Nanobody design against a nucleotidyltransferase domain-containing protein

The target is a nucleotidyltransferase domain-containing protein from Pseudomonadota, with the sequence: MTREAPHSEILAVLATLCERLPTTRWYGFGSFFNGRASFSDIDILAVSRDERESLDVRKALSELSSAWPIHLIVMTKDEAVETDFVARQGCRLLTGD

The starting nanobody, numbered sequentially along its chain, is: QVQLQESGGGLVQAGGSLRLSCAASGRTSSILVVGWFRQAPGKEREFVATVATSLNFLVYADFVKGRFTLSRDNAKNMVYLQMNSLKPEDTAVYYCGAIVKKGGTVTAGEYDYWGQGTQVTVSS

Backbone model:
Amino acid sequence: MTREAPHSEILAVLATLCERLPTTRWYGFGSFFNGRASFSDIDILAVSRDERESLDVRKALSELSSAWPIHLIVMTKDEAVETDFVARQGCRLLTGD
Amino acid sequence: QVQLQESGGGLVQAGGSLRLSCAASGRTSSILVVGWFRQAPGKEREFVATVATSLNFLVYADFVKGRFTLSRDNAKNMVYLQMNSLKPEDTAVYYCGAIVKKGGTVTAGEYDYWGQGTQVTVSS
């Protein structure tokens, strides 16, 4: 058994979410994504096209099993613009070419 | 089924560099995560670095301290580990492993496939 299974599990969960919901923009923030070796939570922002997609995001996460506490924030594009959350939290886009 | 093969190991002086390659074949589209691990004789296998194939985020073990860099070439199904500023304590067999998609569940963080390993020896 590898002692790094938690990091690999976290990445596998995130990759699965991104693949299941390709129209959602996925961001990470907080200590895990800032390169800190130590973290208590995995902070994720999902920016959806509309409220129906937001519900799909929440359902997808509820269907996954993880040993790690994922703090999911879900908002629509309009809400993300209104709150300026991405800039204010220093969010990092997780998907890219 | 996925097969993994490491290459690029060898003997190098302290302070030197090596580039390891992990070649994947078979059902490579099922791969979610590729990771590098190392194991010295009598020790547990130790995490080095990992990347998800669909994410632009990489995780390194603390001991790496910027000395190693992961990269990938998805077109060739290759993941590379560039190792710089090598130290004698980096001496180990290096393995790549893969986690693959599993019919709708992602609860297992355990690696599904492993390569045979490539020896890295760093002389003082």

The structures and effects on binding described here are a model's predictions, plausible but never measured.

Round 1 makes S54N/T105S in the binder. S54, in CDR2, only grazes target A15, E19, L94 and T95, and T105, in CDR3, grazes target R20. The variant ranks better and becomes the reference, the best design so far and the base for further mutations. N54 packs on target A15 and hydrogen-bonds to its backbone, while S105 stays peripheral. The longer reach of the amide is the likely benefit, though the two mutations are not separated.

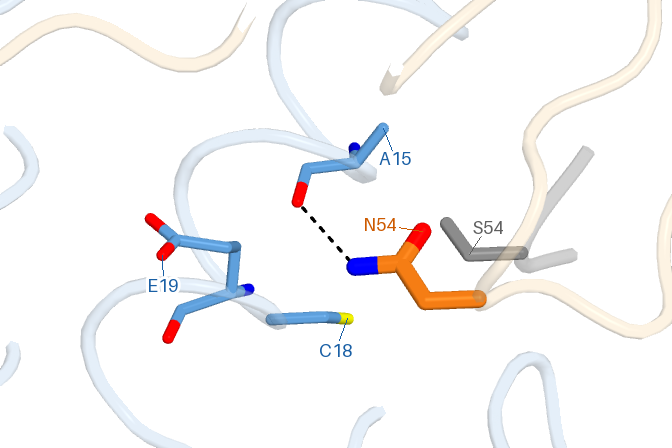
S54N near target A15, C18 and E19, with the old side chain gray, the new one orange and target residues blue. Dashes in these pictures mark polar contacts in a single prediction; the text follows the consensus of the predictions, so the two can differ.

Round 2 tries L32F/G104S. Binder L32, in CDR1, lies against target A15, T16 and E19, and the backbone of G104 hydrogen-bonds to target R20. This pair ranks worse. The new phenylalanine covers the same residues as the leucine, but S104 loses the hydrogen bond, perhaps because it needs a backbone shape that comes more easily to glycine.

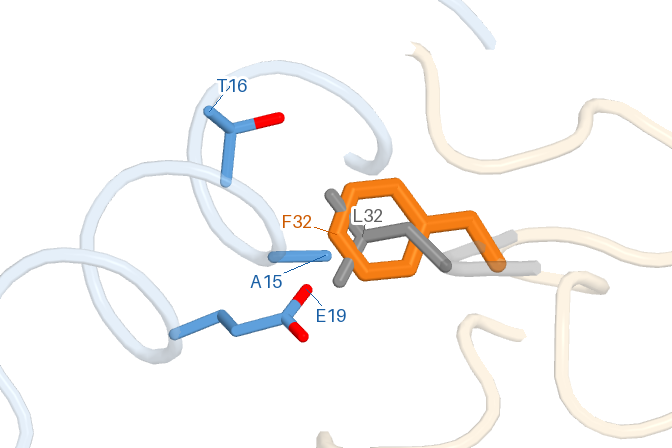
L32F beside target A15, T16 and E19.

In round 3, CDR3 takes K101R/K102R/G103P/A108S. K101 packs on target E19, K102 has a backbone hydrogen bond to target R20, and G103 skims that arginine. A108 touches target V13 and pairs with the backbone of S65. The ranking is about the same, and the reference stays. R101 adds a salt bridge to target E19, but the other three positions largely let go, so gains and losses may cancel.

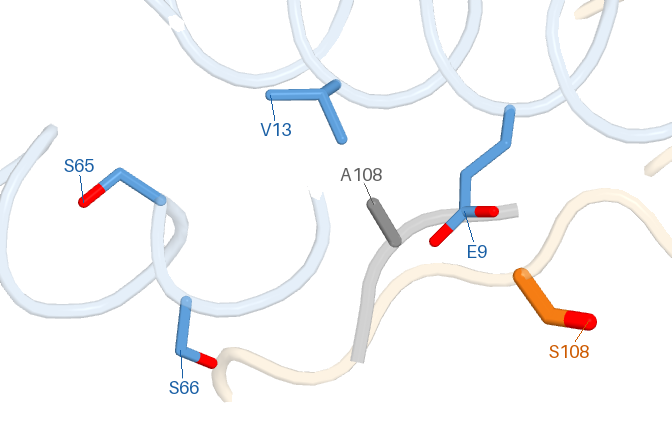
A108S with target E9, V13, S65 and S66.

Round 4 tests N54W/S105H, replacing the asparagine bonded to target A15 and a serine that just reaches target E63. The result ranks worse. W54 rests on target E19 instead of A15, and H105 only brushes target R20. The indole probably cannot stand in for the amide's hydrogen bond to the helix backbone.

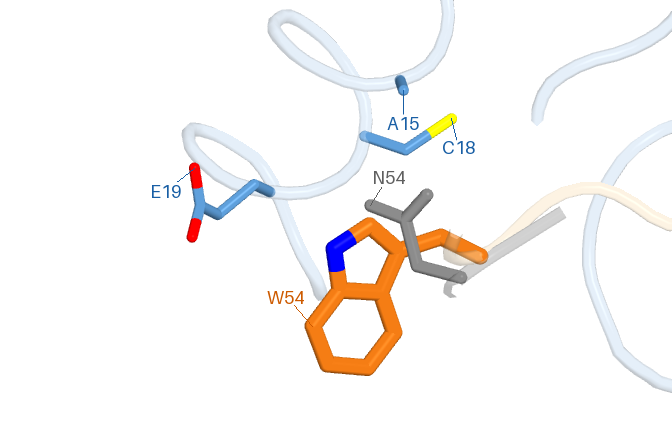
N54W near target A15, C18 and E19.

Round 5 combines K101R/V106L. K101 lies on target E19, and V106 makes backbone hydrogen bonds with target E63 and S65. It ranks better, and both mutations carry forward. R101 again forms the salt bridge, while L106 trades the backbone bonds for packing against target T16, L17 and L64. Leucine's extra length seems to suit this mostly nonpolar patch. K101R brought no net gain in round 3, which hints at the leucine, but other mutations accompanied it there.

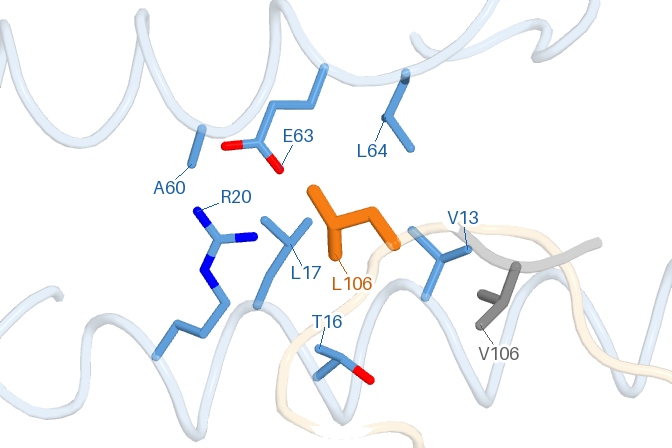
V106L among target T16, L17, R20 and L64, with the old binder laid onto the new pose.

Round 6 introduces A52G/R101L/L106M/Y111Q. A52 sits at the edge of target L11 and A15, R101 pairs with target E19, L106 fills its new patch, and Y111 both packs on and hydrogen-bonds to target S8. The design ranks far worse. G52 remains marginal, L101 and Q111 make no lasting contact, and M106 keeps target T16 and L64 but exchanges L17 for R20. Losing the charge pair and the S8 contact together is a plausible cause.

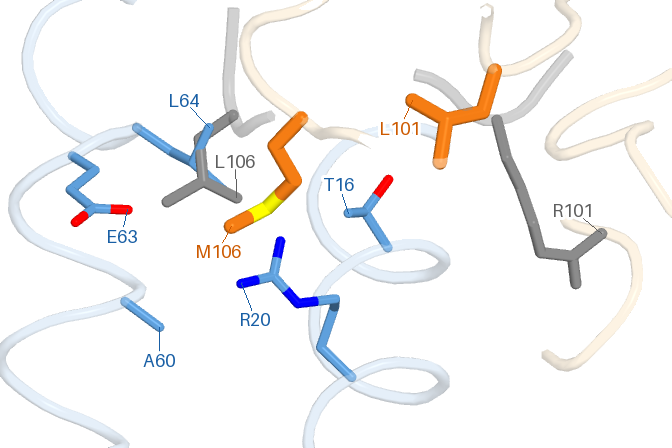
L106M and R101L with target T16, R20, E63 and L64, the old binder laid onto the new pose.

The mutations in round 7 are L32Q/L55Q. Binder L32 now touches target A12 and A15, and L55, in CDR2, packs on target L14, A15 and L94. This variant ranks far worse. Q32 hydrogen-bonds to target T16 and E19, while Q55 touches A15 and C18 but leaves both target leucines. Binder N56 also loses hydrogen bonds to target R92 and L93. The new polar contacts apparently cannot repay the loss of hydrophobic packing.

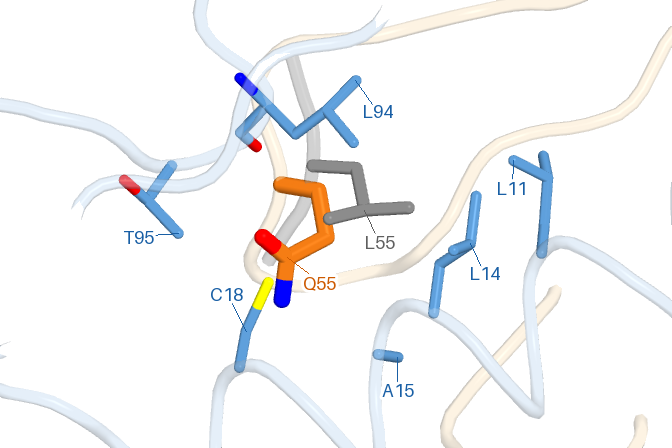
L55Q among target L11, L14, A15, C18 and L94.

Round 8 makes V51M/T53V/F57T/K102R. V51 hardly reaches target L11, and T53 and K102 have no stable contact. F57, in CDR2, spreads over target L11, F32, F33 and R92. The combination ranks better and becomes the reference. T57 keeps only target L11 and F33, and the other three positions remain essentially off the interface. Elsewhere, binder T50 gains packing on target S8, L55 on L11 and N56 on T95. A smaller residue at 57 may let CDR2 settle more closely, although indirect effects from the other mutations are possible.

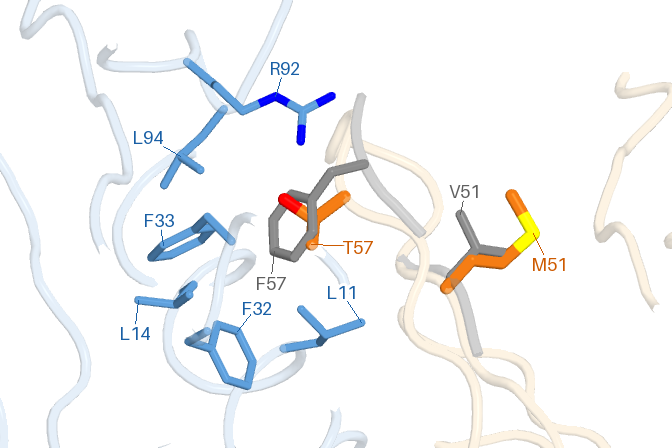
F57T and V51M with target L11, F32, F33 and R92.

Round 9 applies T57F/L106G, where T57 touches target L11 and F33 and L106 touches target T16, L17 and L64. It ranks worse. F57 recovers its broad footprint, but binder T50 and L55 lose the packing they had just gained, which fits the idea that the ring holds CDR2 away. G106, with no side chain, also empties its patch, so either mutation could be responsible.

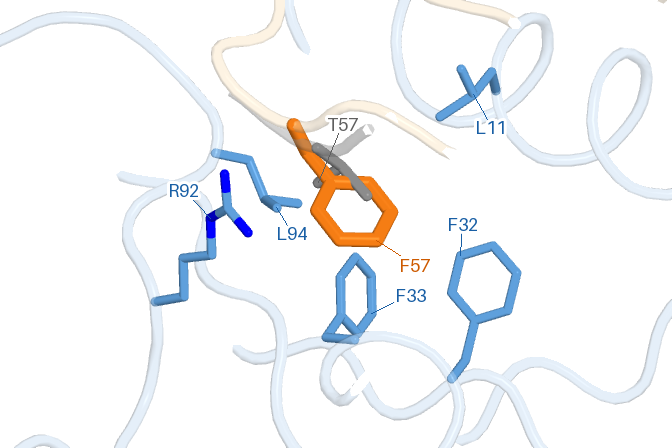
T57F beside target L11, F32, F33 and R92.

Round 10 pairs M51V/N54K. M51 makes only glancing contact with target L11, whereas N54 is bonded to the backbone of target A15. The pair ranks far worse. V51 is just as marginal, and K54 merely skims target E19 and L94, forming no salt bridge. Since earlier references carried V51, the lost asparagine bond is the likelier cause.

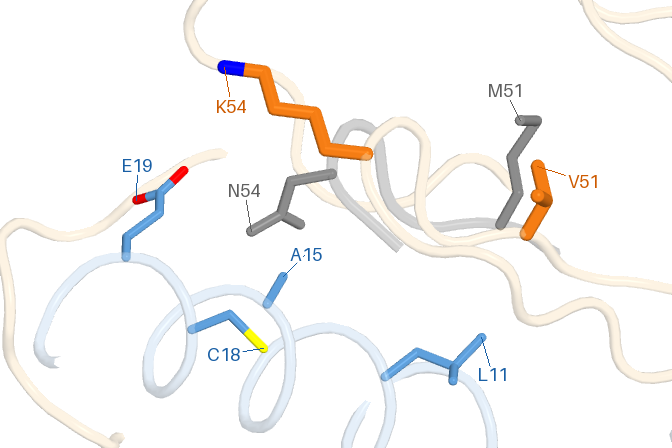
N54K and M51V with target L11, A15, C18 and E19.

Round 11 tries S105Q/Y111H. S105 lightly touches target T16, and Y111 packs on target S8 and hydrogen-bonds to it. The ranking is essentially unchanged, so neither mutation is kept. Q105 stays at the margin, and H111 preserves the hydrogen bond without the packing. That bond may be the more useful part of the tyrosine's contribution.

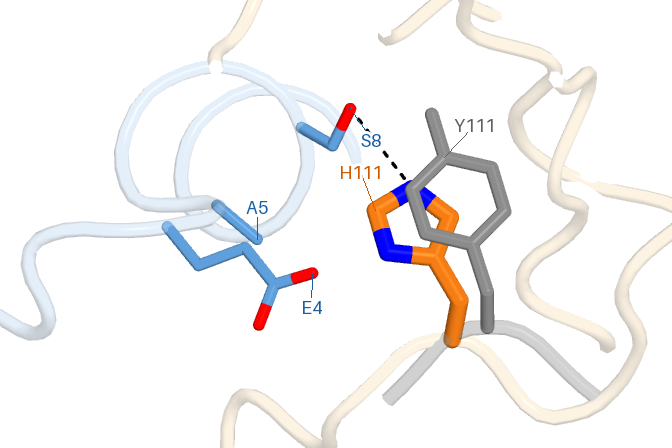
Y111H near target E4, A5 and S8.

Round 12 changes CDR3 with I99F/G104D/S105Q/L106F. I99 rests on target S8, the G104 backbone bonds to target R20, S105 grazes target T16, and L106 occupies its hydrophobic patch. These mutations rank worse. F99 keeps its contact and Q105 stays peripheral, but D104 loses the hydrogen bond, as serine did, and makes no salt bridge in return. F106 touches target V13 and L64, leaving T16 and L17. The ring may be too rigid to follow leucine into that space.

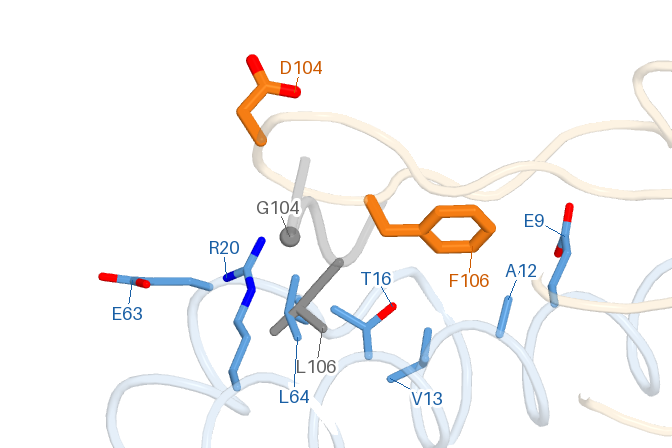
L106F and G104D with target V13, T16, R20 and L64.

Round 13 brings A52V/N54F/L106F/Y111F. A52 borders target L11 and A15, N54 and Y111 hydrogen-bond to target A15 and S8, and L106 packs on target T16, L17 and L64. The variant ranks far worse. The model cannot place it reliably, so there are no new contacts to read. Phenylalanine can supply neither side-chain hydrogen bond, which may contribute, as may the added bulk.

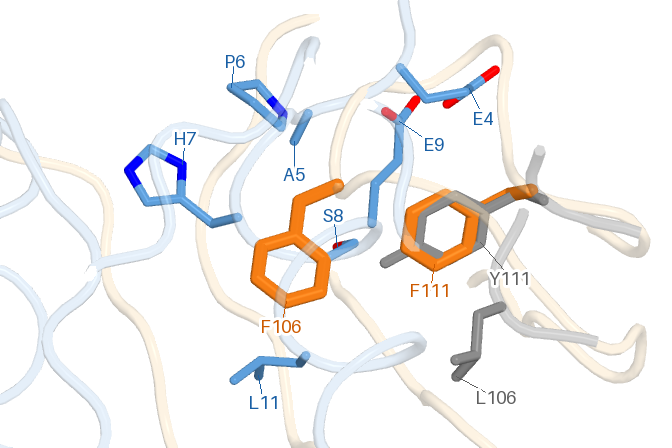
L106F and Y111F, with target H7, S8, E9 and L11 drawn and the variant laid onto the earlier design's pose.

Round 14 tests T57I/I99V, where T57 contacts target L11 and F33 and I99 contacts target S8. The outcome ranks worse. I57 extends to target R92 and L94, but binder N56 stops packing on L94 and T50 loses its hydrogen bond to target S8. The shorter V99 no longer holds a contact. Again, a larger residue at 57 may crowd its neighbors, though the loss at 99 could equally explain the result.

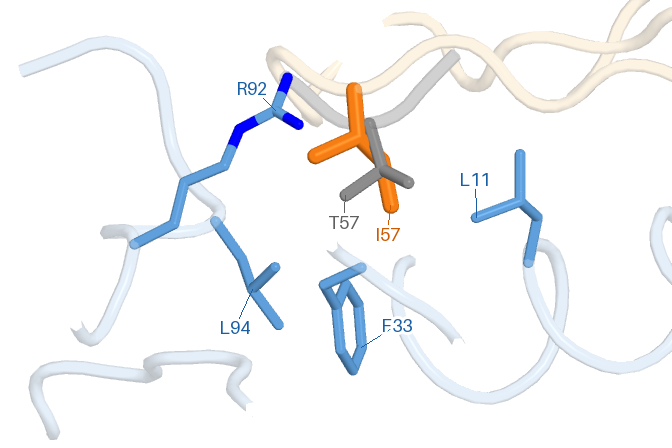
T57I beside target L11, F33, R92 and L94.

In round 15 the mutations are T50H/L106S. T50, at the base of CDR2, packs on target H7 and S8 and hydrogen-bonds to S8, while L106 lies on target T16, L17 and L64. This design ranks far worse. The binder shifts on the target, H50 touches target S8 and L11 without the hydrogen bond, and S106 disengages. Histidine may be too large for this spot, and serine too short and polar to replace leucine.

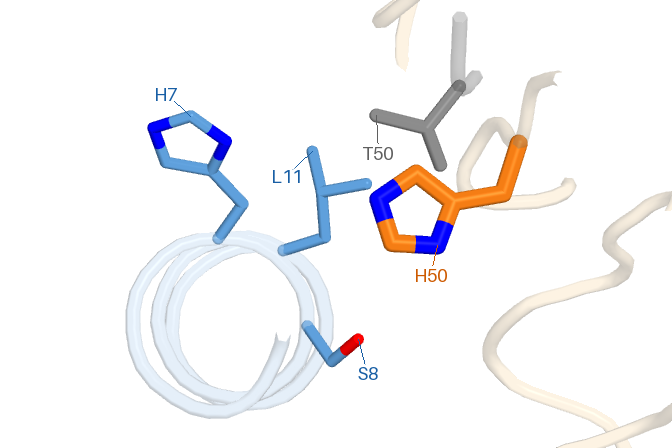
T50H with target H7, S8 and L11.

Round 16 makes N56P/V59I. N56 hydrogen-bonds to the backbone of target L93, L94 and G96 and packs on L94 and T95, and V59 packs on target H7 and L11. It ranks far worse. I59 keeps its contacts and adds target F32. P56 still lies against the target's terminal loop but makes none of the hydrogen bonds. Proline has neither a backbone NH nor a side-chain amide, which makes it the probable cause.

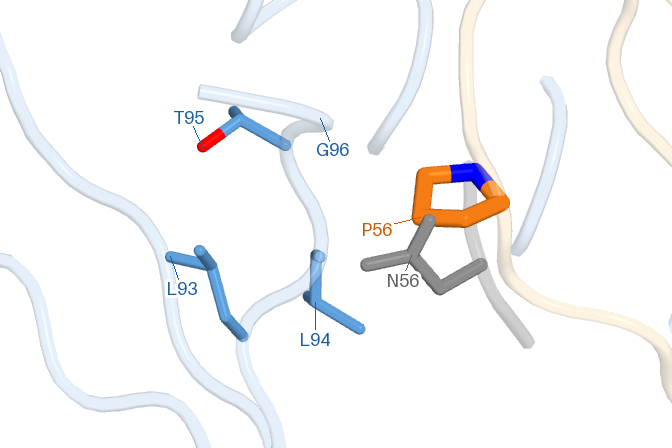
N56P against target L93, L94, T95 and G96.

Round 17 combines A52L/N54S/L55I/Y111S. A52 is close to target L11 and A15, and N54 and Y111 bond to target A15 and S8. L55 now nestles among target L11, L14, A15, C18 and L94. The set ranks far worse, with no dependable model of the complex. The shorter serines may fall short of their partners, and the altered shapes at 52 and 55 may fit poorly, but these effects cannot be separated.

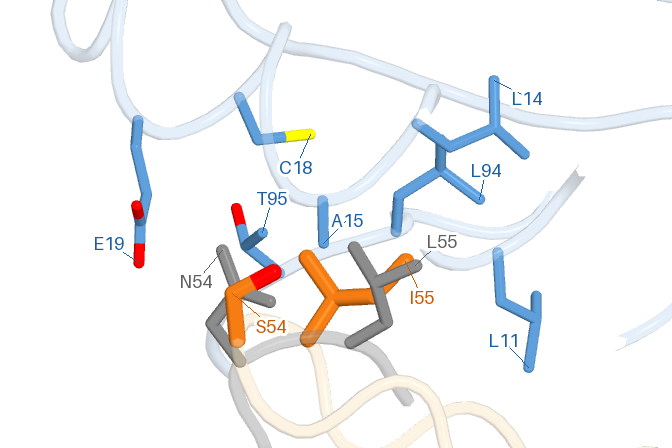
L55I and N54S with target L11, L14, A15, C18 and L94, the variant laid onto the earlier design's pose.

Round 18 tries L55S/I99T, replacing the leucine in that hydrophobic cluster and the isoleucine on target S8. It too ranks far worse, and its position on the target is uncertain. Both replacements are smaller and more polar. Given how much the leucine touches, and the similar drop when L55Q was included, position 55 is the stronger suspect.

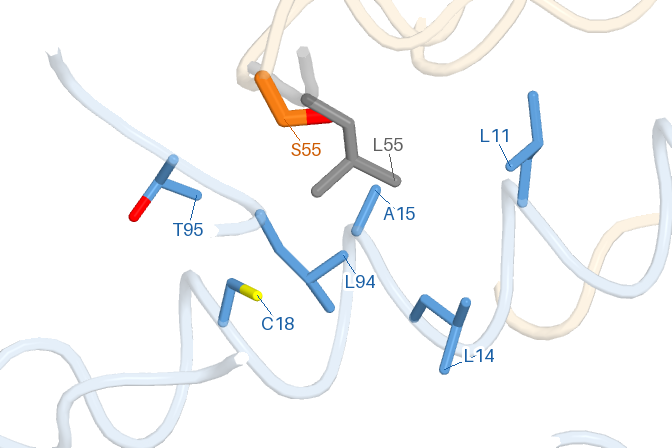
L55S among target L11, L14, A15, C18 and L94, with the variant laid onto the earlier design's pose.

The best design overall is the reference from round 8, carrying V51M/T53V/S54N/F57T/K101R/K102R/T105S/V106L. It ranks far better than the start and has a confidently predicted interface. Its sequence is: QVQLQESGGGLVQAGGSLRLSCAASGRTSSILVVGWFRQAPGKEREFVATMAVNLNTLVYADFVKGRFTLSRDNAKNMVYLQMNSLKPEDTAVYYCGAIVRRGGSLTAGEYDYWGQGTQVTVSS

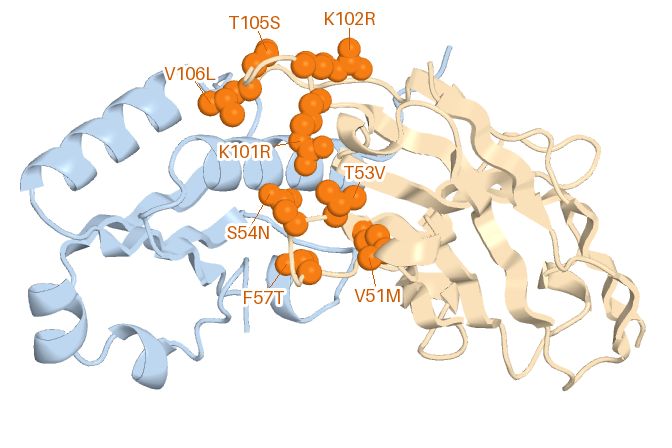
The final complex, with the target pale blue, the binder pale orange and side chains that differ from the start as orange spheres.

The predictions favor a binder that lies along the target helix from H7 to R20 and grips the nearby terminal loop, with CDR2 doing much of the work. They favor leucine at binder 55 for the cluster of target L11, L14, A15, C18 and L94, flanked by asparagines: N54 for the backbone of target A15 and N56 for that of target L93, L94 and G96. Small threonines suit binder 50, facing target S8, and 57, facing target L11 and F33. Binder L32, V33 and V59 add nonpolar cover along the helix.

In CDR3, the predictions favor arginine at 101 for target E19, glycine at 104 for the backbone bond to target R20, and leucine at 106 for target T16, L17 and L64. Target S8 is served by isoleucine at binder 99 and a hydrogen-bonding ring, tyrosine or histidine, at 111. Binder 105 appears more forgiving.

The predictions disfavor polar residues at binder 32, 55 and 106, replacing either asparagine or G104, and extra bulk at 50, 52 and 57. Every round changes several residues, so these preferences are inferences, firmest where different replacements at one position point the same way, as at 54, 55 and 106.